Biochemist: The target is a LysR substrate-binding domain-containing protein from Alphaproteobacteria.

Target sequence: MLAAGTAIEGQLSLASFATIAPSFVPPLIKTFTSLHPKVTIRMAEGTQDELFKGLRGGDFDLALLYDVDMPEDFTVTPLTSFAPHVLLPGKHRLTRLKNVPLVALKDEPFVLLDIAPSRTYFTRILETAGIVPKVAFSSPSLEVVRGLVGQGLGYSILVTRPYGDHSYAGEELAVRPIADEVERGVIALAALRQMRKTRLVSAFEAHCVDFFRTVKA

Starting minibinder sequence: DVIRDKMIDFLSELAIKVLKRIHKLRKEAKENAKGKGKKADPNYDPEKTKKKIKRLMKINTPIVDMIMALL

Predicted structure:
Amino acid sequence: MLAAGTAIEGQLSLASFATIAPSFVPPLIKTFTSLHPKVTIRMAEGTQDELFKGLRGGDFDLALLYDVDMPEDFTVTPLTSFAPHVLLPGKHRLTRLKNVPLVALKDEPFVLLDIAPSRTYFTRILETAGIVPKVAFSSPSLEVVRGLVGQGLGYSILVTRPYGDHSYAGEELAVRPIADEVERGVIALAALRQMRKTRLVSAFEAHCVDFFRTVKA
Amino acid sequence: DVIRDKMIDFLSELAIKVLKRIHKLRKEAKENAKGKGKKADPNYDPEKTKKKIKRLMKINTPIVDMIMALL
Repeated sequence: MLAAGTAIEGQLSLASFATIAPSFVPPLIKTFTSLHPKVTIRMAEGTQDELFKGLRGGDFDLALLYDVDMPEDFTVTPLTSFAPHVLLPGKHRLTRLKNVPLVALKDEPFVLLDIAPSRTYFTRILETAGIVPKVAFSSPSLEVVRGLVGQGLGYSILVTRPYGDHSYAGEELAVRPIADEVERGVIALAALRQMRKTRLVSAFEAHCVDFFRTVKA
Repeated sequence: DVIRDKMIDFLSELAIKVLKRIHKLRKEAKENAKGKGKKADPNYDPEKTKKKIKRLMKINTPIVDMIMALL
């Protein structure tokens, strides 16, 4: 007697942009594998260029990334968006404001998250406000950027907000909304357009859409 | 201290109003540059809009400078 082949099973290869992964990949894996216990998930993290290369090369079925300058050979399913925010040391004078106008940062040292596409997105936000950012430090690592801000070495502009109000080193951080109207960061799920999607891949895509319907920004 | 905090709140609200007006003008510029979906304003002048945005940014800077002086 053959069991029906309707159960979702197999291995899904999921990649994620490095700043998205810590907040969203673990709960996505948990909730999906709870619904589909015969599924295993192989995961990777990287820059968006590494994600594009891996999708094109068949290393990944899907990628969780920001919808910025997406090549045409990918399908893109928008999932959610977040407003960028100002990251400040916890005792910074600007933490007294409910919303920070970007021009208030014109003379402050900027700690740049230097990873594409984040580098271009955040510098464009400042430039649109008429600010030439005084880049004092840069790092491709979100937590290094947060640590530099926590040591009082400058501010940053970020979209992803890890839980908590401290850096890994224990320095207090403050997150403040930007007073200016700025383009939101759109998190999306990408797949190679020419890929024939399996039932497993399609089920995970639907799961992501449902999951992010409950996420508030 | 109470008066200072109220002045900061007032100036912050004013800065937000100026920034919202800048945003509206930038949105109109983007919509008119596309020329699709919505009827383009035949009286739209992109250079006039750019100048108005620059004036509003010049107005907003001293408002924020006053906030910073009170902080």

Structural biologist: All structures and effects discussed here are predicted rather than measured, so real binding may differ.

Biochemist: What does the first step, M68L in the binder's second helix, do?

Structural biologist: It is predicted to improve binding. Methionine lies against target R93 and L94. Leucine keeps the R93 contact, trades L94 for A104, and adds a backbone hydrogen bond to R93. Its shorter, branched side chain may let the helix end settle more snugly. M68L joins the parent sequence, on which the next step builds.

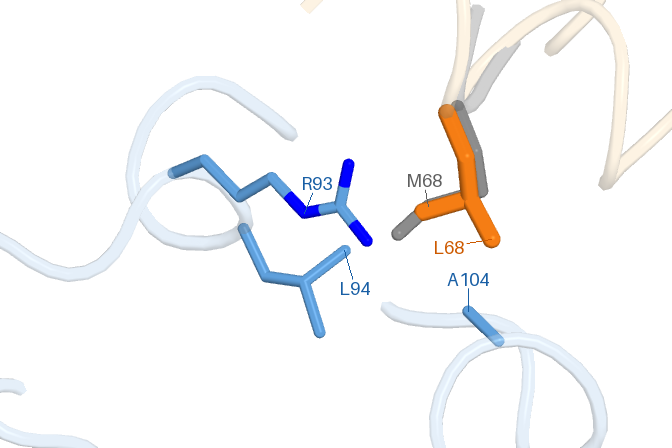
Binder M68L beside target R93, L94 and A104, with the old side chain gray, the new one orange and target residues blue. In every panel, a dashed line is a polar contact in that particular model; a bond that most other predictions lack is treated as absent in the text.

Biochemist: What about R4E/K17A/K30R, all in the first helix?

Structural biologist: Predicted affinity is essentially unchanged, so the parent sequence stays. R4E removes a positive charge near target R96, but the glutamate finds no lasting partner. Positions 17 and 30 make no stable contact before or after, and binder R26 stops packing against target T128. Small gains and losses may cancel.

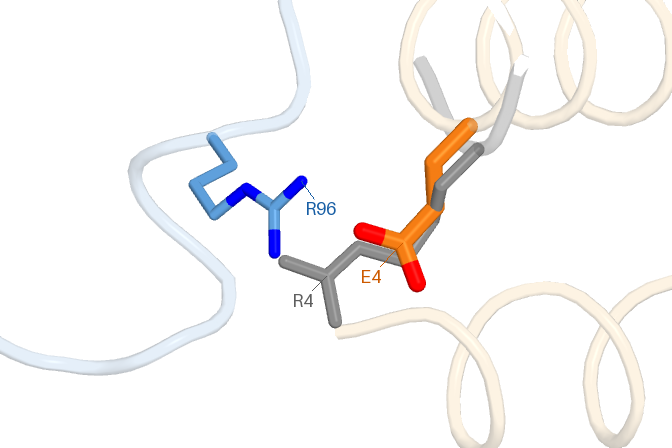
Binder R4E with target R96.

Biochemist: And D5N/L19K/D65S, spanning both helices?

Structural biologist: That comes out far behind in the prediction and is dropped. In the parent sequence, D5 and D65 form salt bridges with target R96 and K106, while L19 rests on target A179 and D180. The variant cannot be placed reliably on the target. Losing both acids and charging a hydrophobic contact could each contribute.

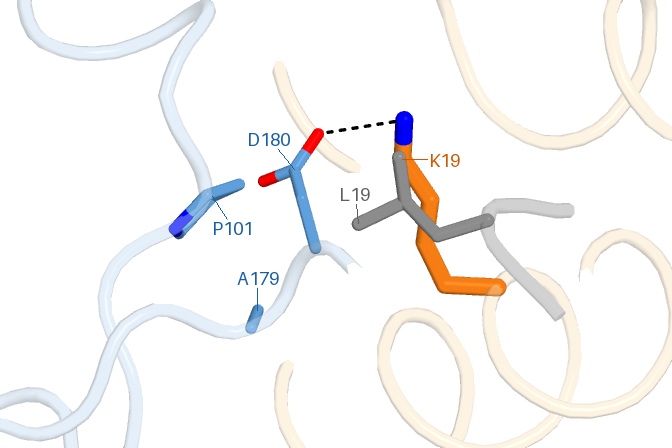
Binder L19K with target P101, A179 and D180.

Biochemist: How does R4I fare on its own?

Structural biologist: It is a better predicted binder and becomes the parent sequence. Arginine puts a like charge near target R96, whereas isoleucine just grazes that residue. Relief of repulsion is plausible, but the step containing R4E brings no gain, so either isoleucine's nonpolar character matters too or the other substitutions there mask a benefit.

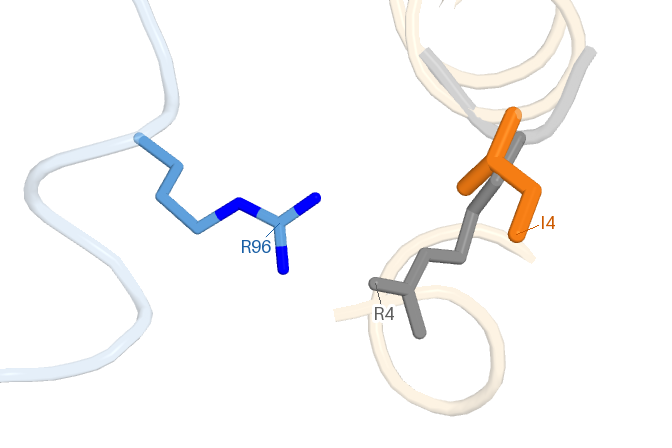
Binder R4I beside target R96.

Biochemist: What happens with D5E/H23P/K30A in the first helix?

Structural biologist: Predicted affinity falls sharply, and the set is discarded. E5 preserves the salt bridge to target R96, P23 meets target E181 as histidine does, and A30 loses only a glancing contact with target E183. These contacts hardly explain the drop. Proline lacks the amide hydrogen a helix uses, which makes it a suspect, though its effect is not isolated.

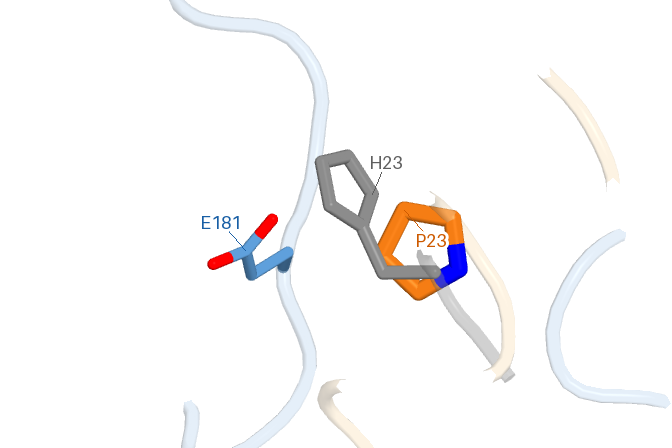
Binder H23P with target E181.

Biochemist: What does L71G do, at the binder's C-terminus?

Structural biologist: It is expected to be a much weaker binder, so leucine stays. L71 sits just past the second helix, nestling against target R93, L94, R96 and L97, with a backbone hydrogen bond to R96. With glycine, no dependable bound arrangement emerges. The side chain probably anchors this end against the target's leucines and the nonpolar stems of its arginines.

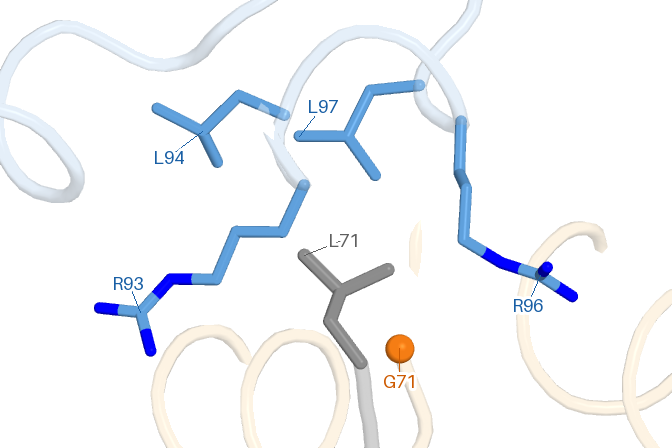
Binder L71G with target R93, L94, R96 and L97.

Biochemist: And the combination L19I/D65I/L70E?

Structural biologist: It is predicted to impair binding severely and is not kept. The modelled placement is too uncertain to assign new contacts. D65I removes the acid that pairs with target K106, L19I reshapes the side chain facing target A179 and D180, and L70E puts a charge where leucine brushes target R96. Their effects cannot be separated.

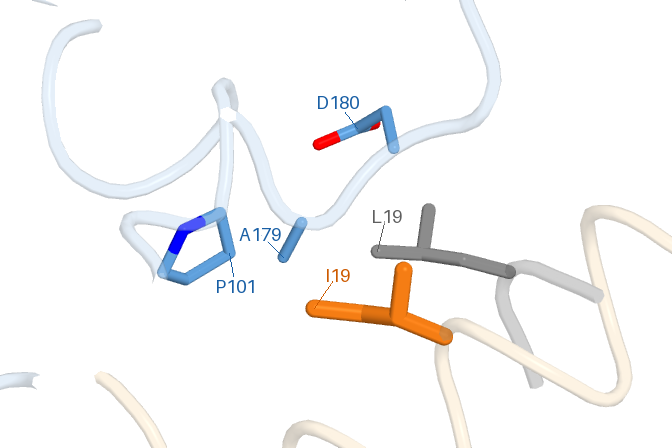
Binder L19I with target P101, A179 and D180.

Biochemist: How about L71Y?

Structural biologist: This is a far poorer predicted binder, leaving the parent sequence as it is. Leucine's fit against target R93, L94, R96 and L97 gives way to an uncertain binding position. A large ring with a polar hydroxyl may be hard to accommodate on that patch.

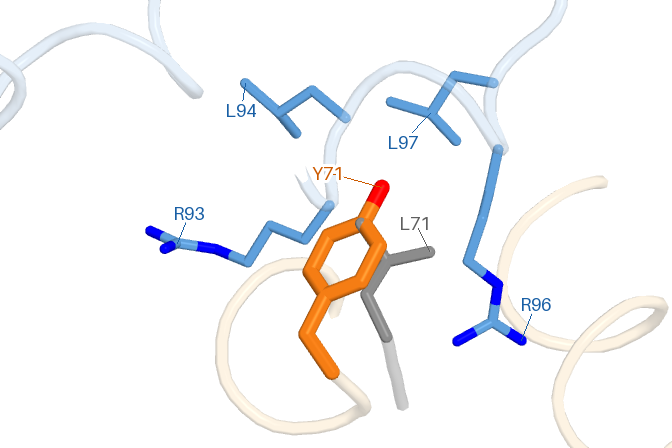
Binder L71Y beside target R93, L94, R96 and L97.

Biochemist: What comes of T61M/V64S/L71Q?

Structural biologist: Predicted affinity falls steeply, and none is carried forward. In the parent's second helix, T61 skims target V103, and V64 sits against target P101, V103 and A104. The variant has no trustworthy docked position. Polar serine and glutamine plausibly weaken the hydrophobic contacts at 64 and 71, though the bulkier methionine could also interfere.

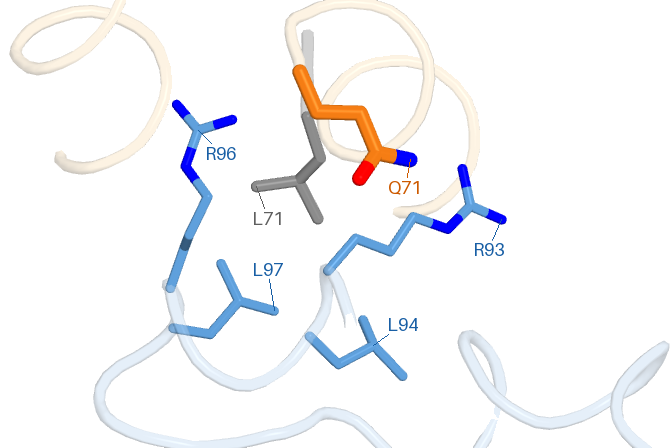
Binder L71Q, laid onto the earlier design's pose, with target R93, L94, R96 and L97.

Biochemist: And L19V alone, in the first helix?

Structural biologist: It comes out well behind in the prediction, a large loss, so L19 stays. Leucine reaches target A179 and D180, but valine reaches only D180. Binder L68 also loses contact with target A104. Valine is shorter and branches closer to the backbone, which may shift how the whole binder sits.

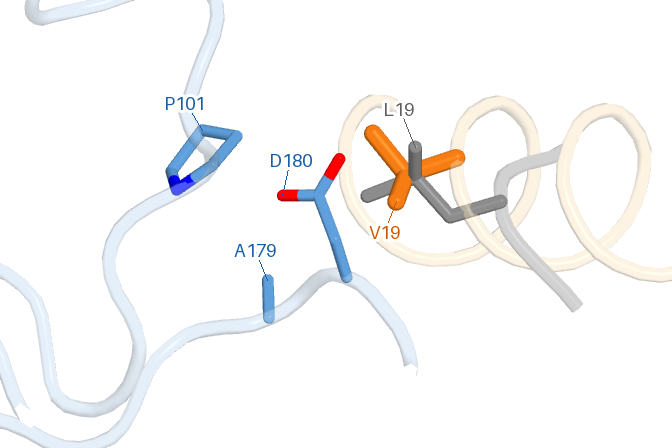
Binder L19V with target P101, A179 and D180.

Biochemist: What about M57V, in the second helix?

Structural biologist: The variant is expected to be a far weaker binder and is set aside. Methionine leans on target A129, while with valine the complex is not confidently predicted. A long, flexible side chain may be needed to span the gap, or valine may support the helix less well.

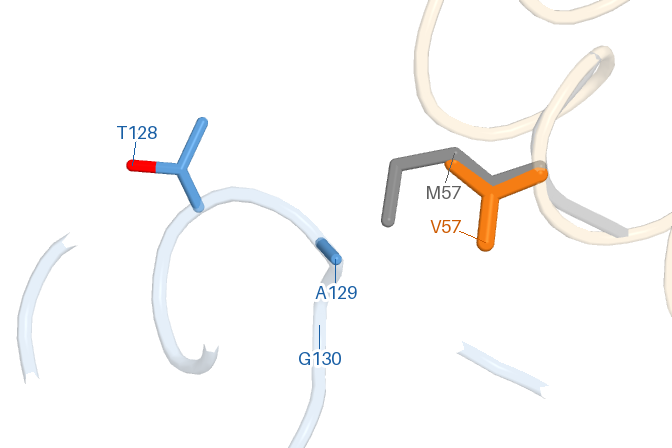
Binder M57V, laid onto the earlier design's pose, with target T128, A129 and G130.

Biochemist: How does D9E/K17A/P62A compare?

Structural biologist: Predicted affinity rises, and all three enter the parent sequence. In the first helix, D9 has no stable partner, but the longer glutamate forms a salt bridge with target K98. Positions 17 and 62 stay out of contact, although replacing proline may steady the second helix. Binder I16 and T61 now pack against target N99 and V103 respectively, while L71 lets go of target L94 and L97. No single substitution can take the credit.

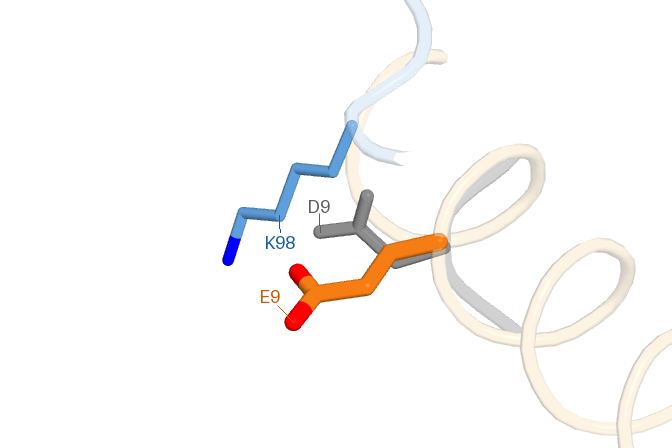
Binder D9E with target K98.

Biochemist: What does L71F do from there?

Structural biologist: It is a poorer predicted binder and is not adopted. Leucine now touches target R93 and R96. Phenylalanine adds L94 and L97 but loses the backbone hydrogen bond to R96. Meanwhile, binder I67 loses target L97, and L68 loses both its packing and its hydrogen bond with target R93. The ring seems to gain contact at its neighbours' expense.

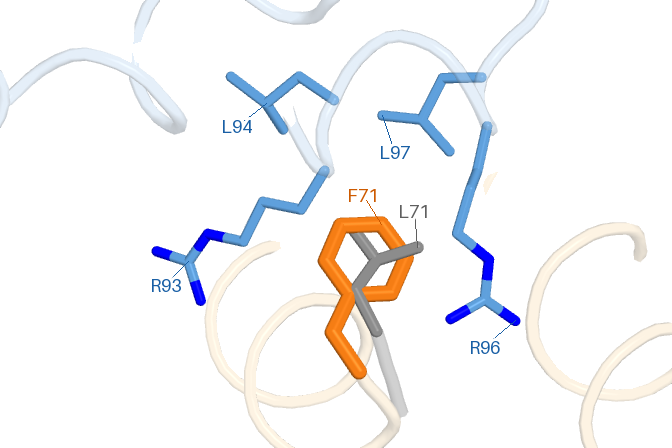
Binder L71F with target R93, L94, R96 and L97.

Biochemist: And R26Q/V64T/L71I?

Structural biologist: It comes out about level in the prediction, so the parent sequence stands. Glutamine keeps arginine's hydrogen bond to the target T128 backbone, and threonine, shaped like valine, still meets target P101, V103 and A104. Isoleucine holds target R93 and R96 and adds L94. The backbone hydrogen bonds from binder positions 68 and 71 disappear, while binder K20 gains contact with target E181, perhaps compensating.

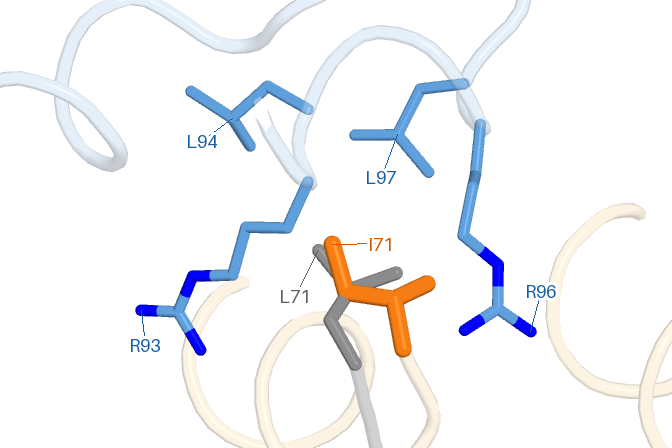
Binder L71I beside target R93, L94, R96 and L97.

Biochemist: What about F10Y in the first helix?

Structural biologist: Predicted affinity barely moves, and F10 stays. Neither ring engages the target consistently, so the added hydroxyl probably has nothing there to bind.

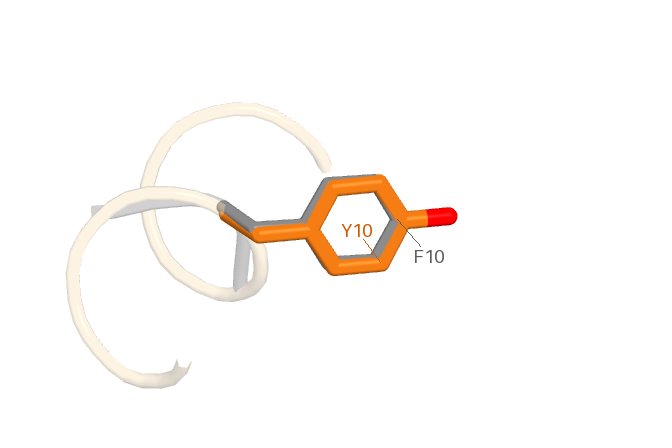
Binder F10Y, with no target residue close enough to draw.

Biochemist: And K6E/L14Q/K27V, along the same helix?

Structural biologist: It is expected to bind about as well as the parent sequence, which is retained. None of these positions holds a target contact before or after, which may explain why even a charge reversal is tolerated.

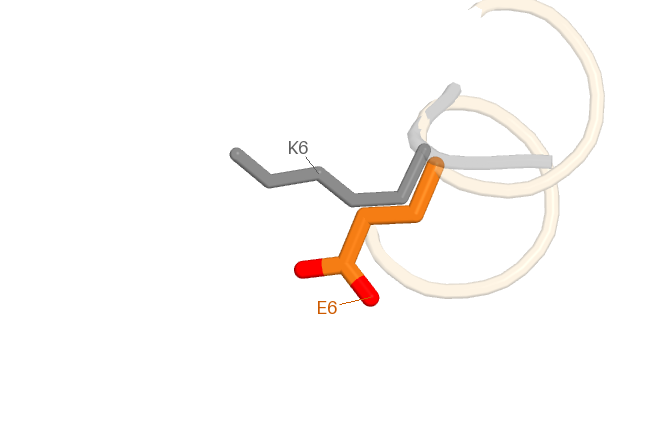
Binder K6E, with no target residue near enough to show.

Biochemist: Which design is best overall?

Structural biologist: The one carrying R4I/D9E/K17A/P62A/M68L, a far better predicted binder than the start, with a confidently modelled interface.

Its sequence is: DVIIDKMIEFLSELAIAVLKRIHKLRKEAKENAKGKGKKADPNYDPEKTKKKIKRLMKINTAIVDMILALL

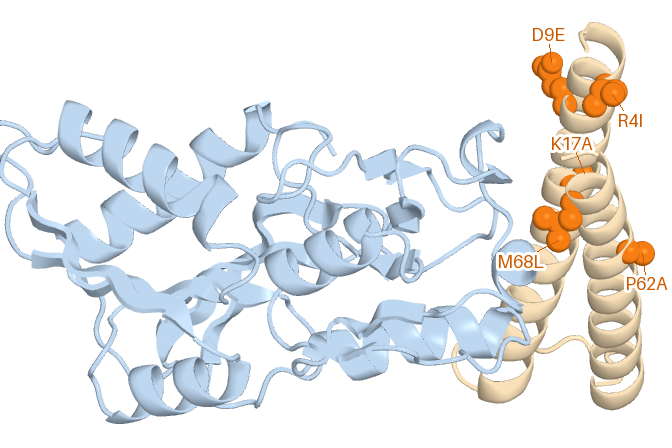
The whole final complex, with the target pale blue, the binder pale orange and side chains that differ from the start as orange spheres.

Biochemist: So what does this target want from a binder?

Structural biologist: The predictions favor aliphatic side chains at binder positions 67, 68 and 71, against the target patch around R93, R96 and L97. Leucine suits 68 and 71, and leucine at 19 spans target A179 and D180. Position 64 appears to want a compact, branched residue against target P101, V103 and A104. Threonine there and isoleucine at 71 are tolerated in combination with R26Q, which preserves the hydrogen bond to target T128.

Around that core, the favored design pairs acids at 5, 9 and 65 with target R96, K98 and K106, and has isoleucine rather than arginine at 4. The predictions disfavor glycine or aromatic rings at 71 and valine at 19 or 57, even though M57 is not among the final contacts. Less certainly, since the evidence comes from combined substitutions, they also argue against proline within the helices and against removing the salt-bridging acids.